User: The target is a DUF2218 domain-containing protein from Brevibacterium.

Target sequence: MTEDNAAVAQTPETPTSPVNHHIPHTVESRALVPTERPGRYGKQLAAHMGRKVPATWDEVTQTGVITFFDEAARARLAATDDGLDMTMTAIDAAALDRFEWVLGIHLIRFGAREDMECHWIRSDGAPGTSQTPHDLEERAKEKAAQKEAAQQQES

Starting nanobody, numbered sequentially: QVQLVESGGGLVQTGGSLRLSCAASGRTFSTLTMGWFRQAPGKEREFVSSISPDGGSTFYANSVKGRFTISRDNAKNTVYLQMNSLKAEDTAVYYCAASLHRYSWLADPDDVDYWGQGTQVTVSS

Computed backbone of the complex, before any changes:
């Protein structure tokens, strides 16, 4: 019977998976990250995020879309003459804070040789979050300390 | 230093419920992003859910949204995963996870700073 075979083939589209709520995105922020390689970093960022959440990169338009979880946030990426332009919309300010950080920290890690910084500006002009080389150093120190403590506990 | 110990796993029939707990030792629990991952036999460890340090933001993998609820009690240094409407596909070892970064989303295992040892959940027909 085709329904049984269709059920095996219909893995991602079945509406019986997690309950979907349409929660409108009510907050927005933007970051323009100067770089000579906006397309390269945009593609890399979309590919990395795509291992965990839906993400696409269009080679023709040099744009991408990343959808975080059940649409808690959505990022649009565009390679421009001025750098990588990123717009984030989210269901609330807490989601915006989180996904600005997630996207920005990964981007500046990819662009660490350029000493990239990512600074988000909210749509009302207020500053959002920022990600800097200092944040990368602090994370590396934390991971090194955690790894050393785990090895000592095993000894 | 943070140590994480899971409990509450076991055998349950399809449609049933279980509540997992993860007790954390350490004075920094209230600053950690906490979460749950799971690993079924022969599969990679996958994200299940995460919760921000103050409990105000929660995120769920699509496969569990609407059925699982993550919560935390910072006074008891404990994070919980309430699992309802369990399916055979939920059979896995469930791992408690923590990240030092307040904005970590924990969807990537590489963002995890501390892992628990895991607790087995088996859902039978």
């Amino acid at each position: 019977m085709t329904e049984d075979n269709a059920a095996v083939a219909q893995t991602p589209e079945t509406p019986t998976s997690p309950v979907n709520h349409h929660i409108p995105h009510t907050v927005e922020s933007r970051a323009l990250v100067p770089t000579e390689r906006p397309g390269r970093y945009g593609k890399q960022l979309a590919a990395h995020m795509g291992r965990k959440v839906p993400a696409t990169w269009d080679e023709v338009t040099q744009t991408g879309v990343i959808t975080f979880f059940d649409e808690a946030a959505r990022a649009r990426l565009a390679a421009t003459d001025d750098g990588l332009d990123m717009t984030m919309t989210a269901i609330d300010a807490a989601a915006l804070d989180r996904f600005e950080w997630v996207l920005g920290i990964h981007l500046i890690r990819f662009g660490a040789r350029e000493d990239m910084e990512c600074h988000w500006i909210r749509s009302d002009g207020a500053p959002g979050t920022s990600q800097t080389p200092h944040d990368l150093e602090e994370r590396a120190k934390e991971k090194a300390a955690q790894k050393e403590a785990a090895q000592q506990q095993e000894s | 230093q943070v140590q994480l110990v899971e409990s509450g796993g076991g055998l349950v029939q399809t449609g049933g419920s279980l509540r997992l707990s993860c007790a954390a030792s350490g004075r920094t629990f209230s600053t950690l992003t906490m979460g749950w991952f799971r690993q079924a036999p022969g599969k990679e460890r996958e994200f299940v859910s995460s919760i921000s340090p103050d409990g105000g933001s929660t995120f769920y993998a699509n496969s569990v949204k609407g059925r699982f609820t993550i919560s935390r009690d910072n006074a008891k240094n404990t994070v919980y995963l309430q699992m309802n409407s369990l399916k055979a596909e939920d059979t896995a070892v469930y791992y408690c996870a923590a990240s030092l970064h307040r904005y970590s989303w924990l969807a990537d295992p590489d963002d995890v700073d501390y892992w628990g040892q895991g607790t087995q959940v088996t859902v039978s027909s």

Model: All structures and outcomes here are computed, with no experimental check.

User: What does H101Y/Y114I do in the nanobody's CDR3?

Model: It is predicted to weaken binding. H101 only grazes target R139, while Y114 rests against target Q146. The variant has no reliable pose, so the cost could come from either the larger ring at 101 or the lost ring at 114.

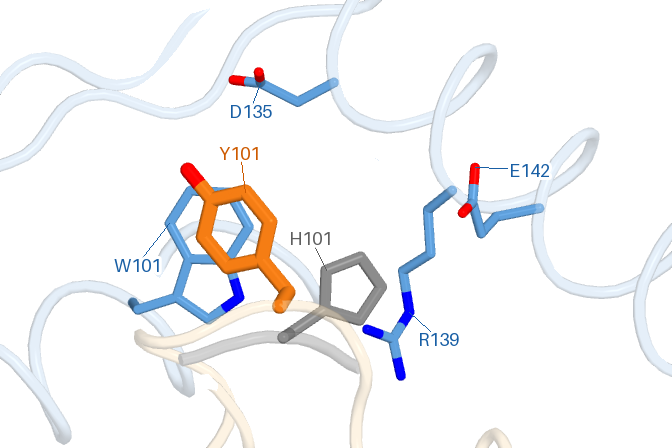
H101Y near target W101, R139 and E142, with the old side chain gray, the new one orange and target residues blue. In every panel, a dashed line is a polar contact in that particular model; a bond that most other predictions lack is treated as absent in the text.

User: And D111W, in the same loop?

Model: Computed binding drops sharply. D111 lies at the fringe of target H106, R139 and K143, and the tryptophan version cannot be placed confidently. A bulky neutral ring probably suits this basic patch less than a small acid does.

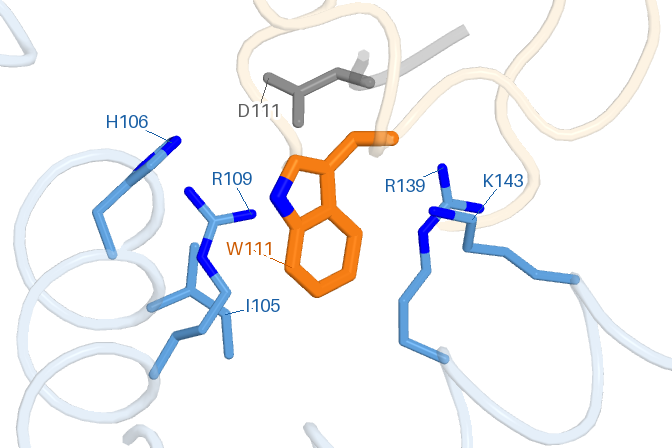
D111W beside target H106, R109, R139 and K143.

User: How does R102W/D113Y fare?

Model: It ranks far worse. R102 makes a backbone hydrogen bond to target R98, and D113 has a salt bridge to target K143 and a backbone hydrogen bond to Q146. Tyrosine cannot form that salt bridge, but with paired changes and an uncertain pose, the cause stays open.

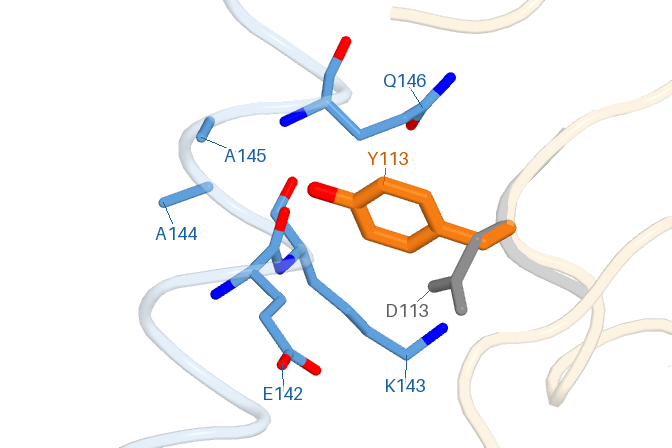
D113Y overlaid on the earlier pose, near target E142, K143 and Q146.

User: What about W105G?

Model: That is a large predicted loss. W105 in CDR3 nestles among target M49, K52, V53, F68, F69, F99 and V102, a mostly hydrophobic pocket. No dependable pose emerges with glycine, which presumably leaves the pocket empty and loosens the loop.

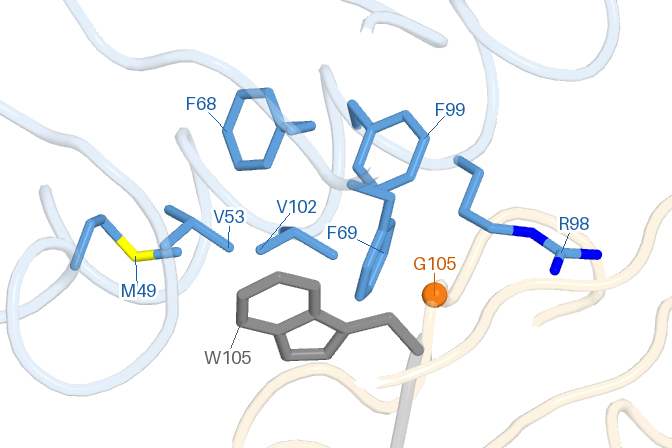
W105G amid target M49, V53, F68, F69, F99 and V102.

User: What happens with Y103E?

Model: Computed binding goes down. The nanobody's Y103 lies against target D97, R98 and W101 on a helix. The new pose is uncertain, but glutamate likely offers too little nonpolar surface and puts a negative charge near D97.

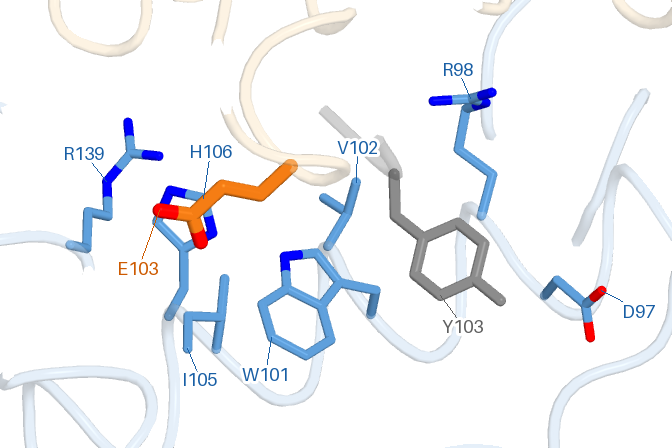
Y103E overlaid on the earlier pose, by target D97, R98 and W101.

User: And Y103H/W105F?

Model: This design scores far below the running best, still the starting sequence, and lacks a trustworthy pose. Histidine is a smaller, more polar partner for target W101, and phenylalanine may underfill the pocket by target F69. Either could contribute.

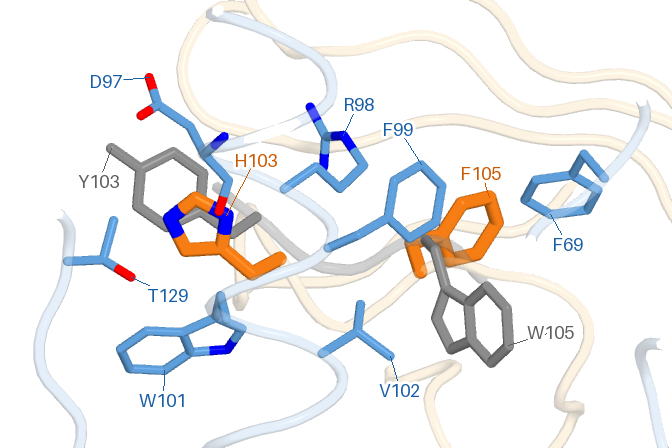
Y103H/W105F overlaid on the earlier pose, with target F69, R98, F99 and W101.

User: What does L100K/H101Q do?

Model: It is predicted to weaken binding greatly. The nanobody's L100 leans on target E142, with H101 skimming R139. Lysine could in principle pair with E142, but no convincing pose supports that, and the two changes cannot be separated.

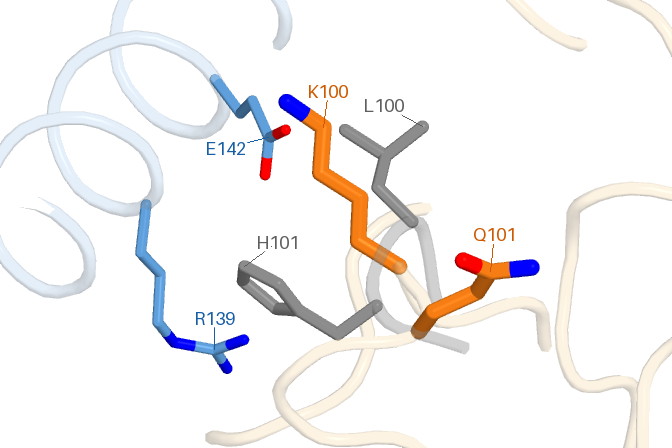
L100K/H101Q overlaid on the earlier pose, near target R139 and E142.

User: How about F59L/R102S?

Model: It ranks worse, with its placement unresolved. F59 in CDR2 touches target F69, A72, R98 and F99, an aromatic-rich patch that leucine may cover less well. Serine could in principle keep R102's backbone bond to target R98, though it might alter the loop's shape.

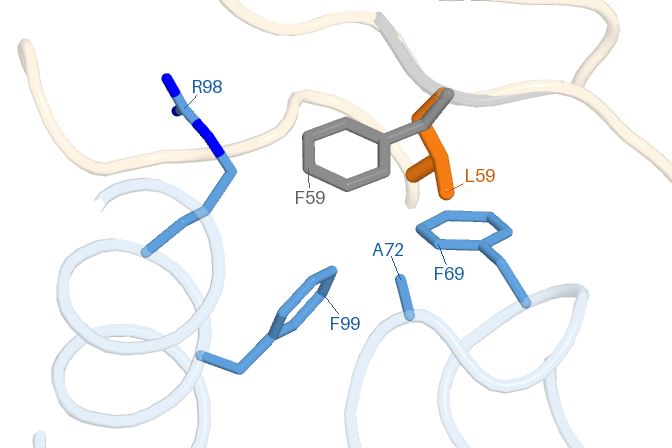
F59L overlaid on the earlier pose, among target F69, A72, R98 and F99.

User: What does S57Q do in CDR2?

Model: Computed binding rises sharply, making this the running best. Serine hardly reaches target A94 and R98. Glutamine lies against both and hydrogen-bonds to the backbone of A94, so its extra length and amide tip seem to bridge a gap to the helix.

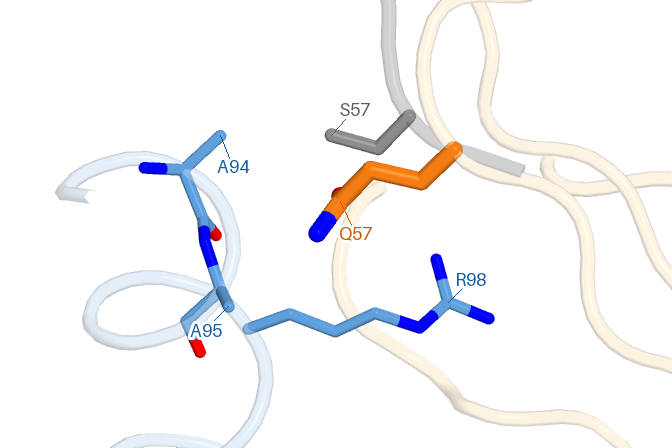
S57Q next to target A94, A95 and R98.

User: With Q57 in place, what about F59Y/D113Y?

Model: It scores below the running best. Y59 keeps phenylalanine's contacts with target F69, R98 and F99. Y113 hydrogen-bonds to target R139, rests on R139, E142 and K143, and keeps the backbone bond to Q146, but D113's salt bridges to R139 and K143 are gone. The nanobody's D111 picks up one to R139. Lost charge pairing may explain the drop, though the added hydroxyl at 59 could too.

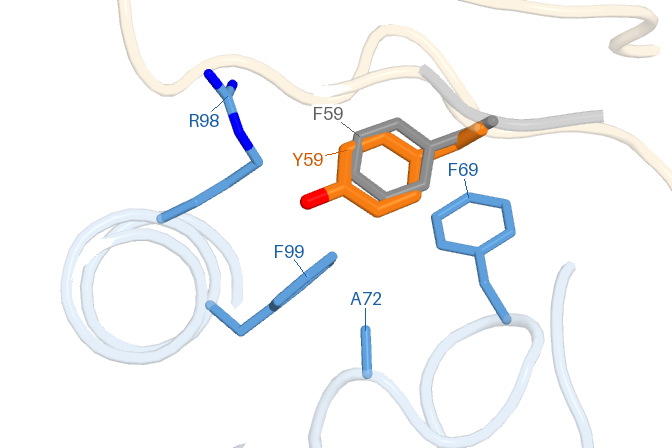
F59Y with target F69, A72, R98 and F99.

User: And R102K/D110E?

Model: This is a predicted gain and becomes the running best. Both CDR3 changes preserve charge. K102 makes a backbone hydrogen bond to target R98, which R102 only brushes in the Q57 design, while position 110 stays marginal to target K143. The loop may sit better, but neither change can be credited alone.

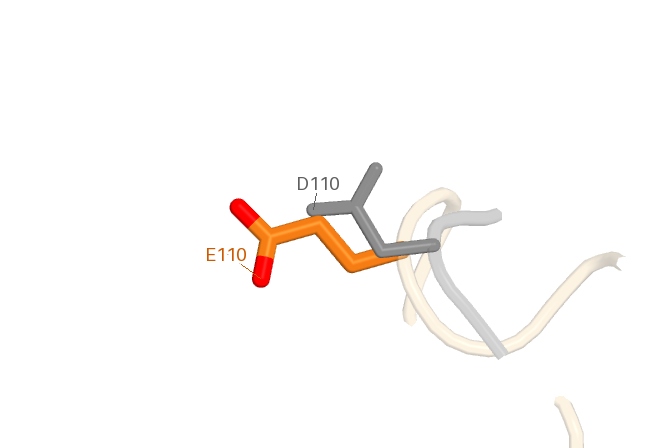
D110E, with no target residue close enough to be drawn.

User: What does Y103F do on that background?

Model: It ranks about level, so it is not kept. Phenylalanine retains the packing on target D97, R98 and W101 and the backbone bond to R98. It adds contact with target T129, while the nanobody's W105 loses touch with target F99. The hydroxyl appears dispensable.

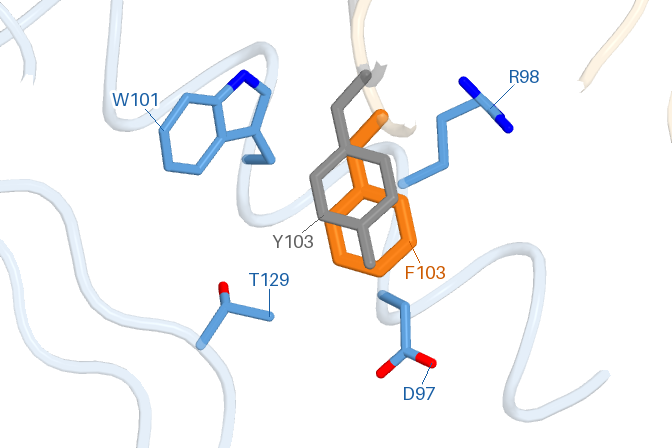
Y103F against target D97, R98, W101 and T129.

User: What about S52I in CDR2?

Model: Computed binding falls steeply. Isoleucine presses on target R98, which serine scarcely meets, but the nanobody's Q57 loses its hydrogen bond and packing with target A94 and contacts F69 instead. Framework F47 also loses target F69. The branched side chain seems to crowd Q57 out of position.

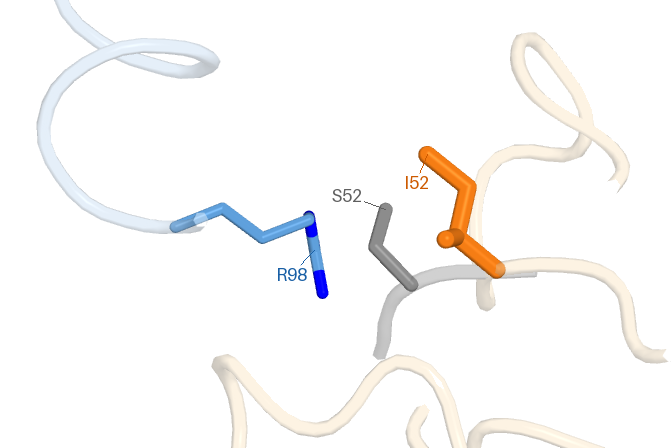
S52I beside target R98.

User: How does Y103L/D111E compare?

Model: Predicted binding is essentially unchanged, and the running best stands. L103 keeps tyrosine's contacts with target D97, R98 and W101, suggesting that nonpolar bulk can serve without a ring. E111 forms a salt bridge with target R109, where D111 only skirts H106 and R139. The two effects may be small or may cancel.

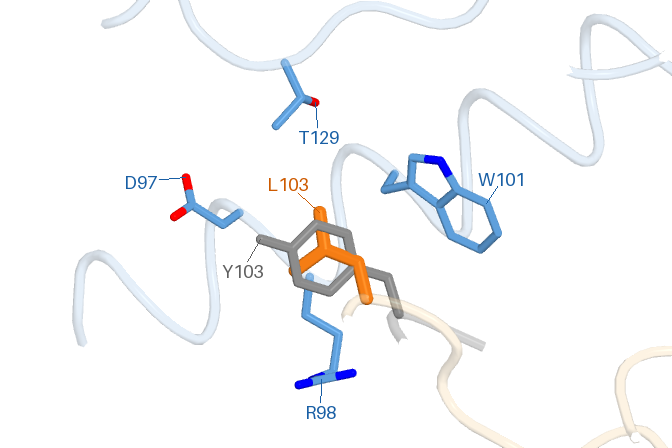
Y103L against target D97, R98, W101 and T129.

User: And S99A/Y103F?

Model: It ranks better and becomes the running best. In CDR3, S99 just grazes target R139, and A99 has no stable target contact. F103 again adds target T129, while the nanobody's A107 loses contact with target K52. Since Y103F alone is neutral, the gain points to S99A, by itself or together with F103. The contacts do not explain it.

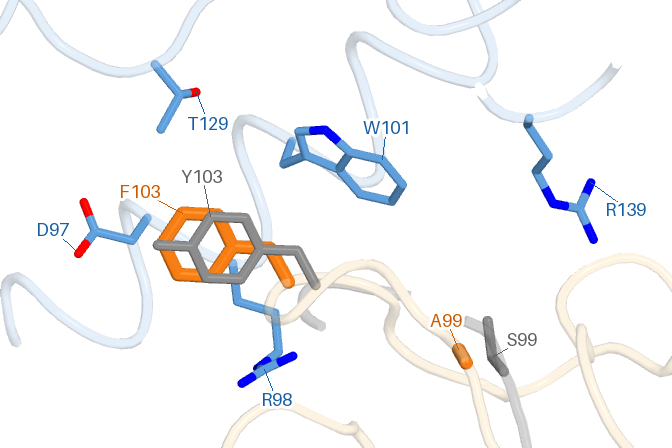
S99A/Y103F with target D97, R98, W101, T129 and R139.

User: Which design is best overall?

Model: The one carrying S57Q/S99A/R102K/Y103F/D110E. It ranks far better than the start, and its predicted interface is confident.

Its sequence is: QVQLVESGGGLVQTGGSLRLSCAASGRTFSTLTMGWFRQAPGKEREFVSSISPDGGQTFYANSVKGRFTISRDNAKNTVYLQMNSLKAEDTAVYYCAAALHKFSWLADPEDVDYWGQGTQVTVSS

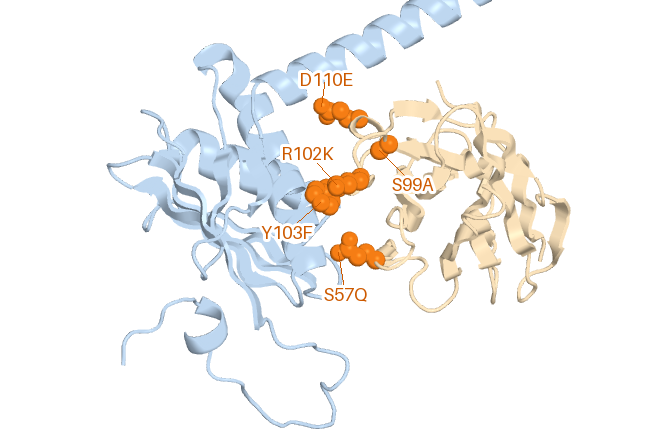
The final complex, target pale blue and nanobody pale orange, with changed side chains as orange spheres.

User: What does this target want from a binder?

Model: The predictions favor a hydrophobic core, with the nanobody's W105 filling the pocket around target M49, V53, F68, F69 and V102, and its F47 and F59 covering target F69. Along the target helix, they favor Q57 reaching A94 and R98, a sizeable, largely nonpolar residue at 103 against W101, and backbone hydrogen bonds from CDR3 positions 102 to 104 to R98. Small side chains suit nanobody positions 52 and 99.

Around that core, the best model pairs charges: nanobody D113 with target R139, D108 with target R51, and K65 with target D70. Its L100 and Y114 meet target E142, and its H101 meets target W101. K102 and E110 are favored as a pair.

The clearest things to avoid are stripping the side chain from W105, an acid at 103, tryptophan at 111 and isoleucine at 52. Tyrosine at 113 is also suspect, though it appears only alongside other changes.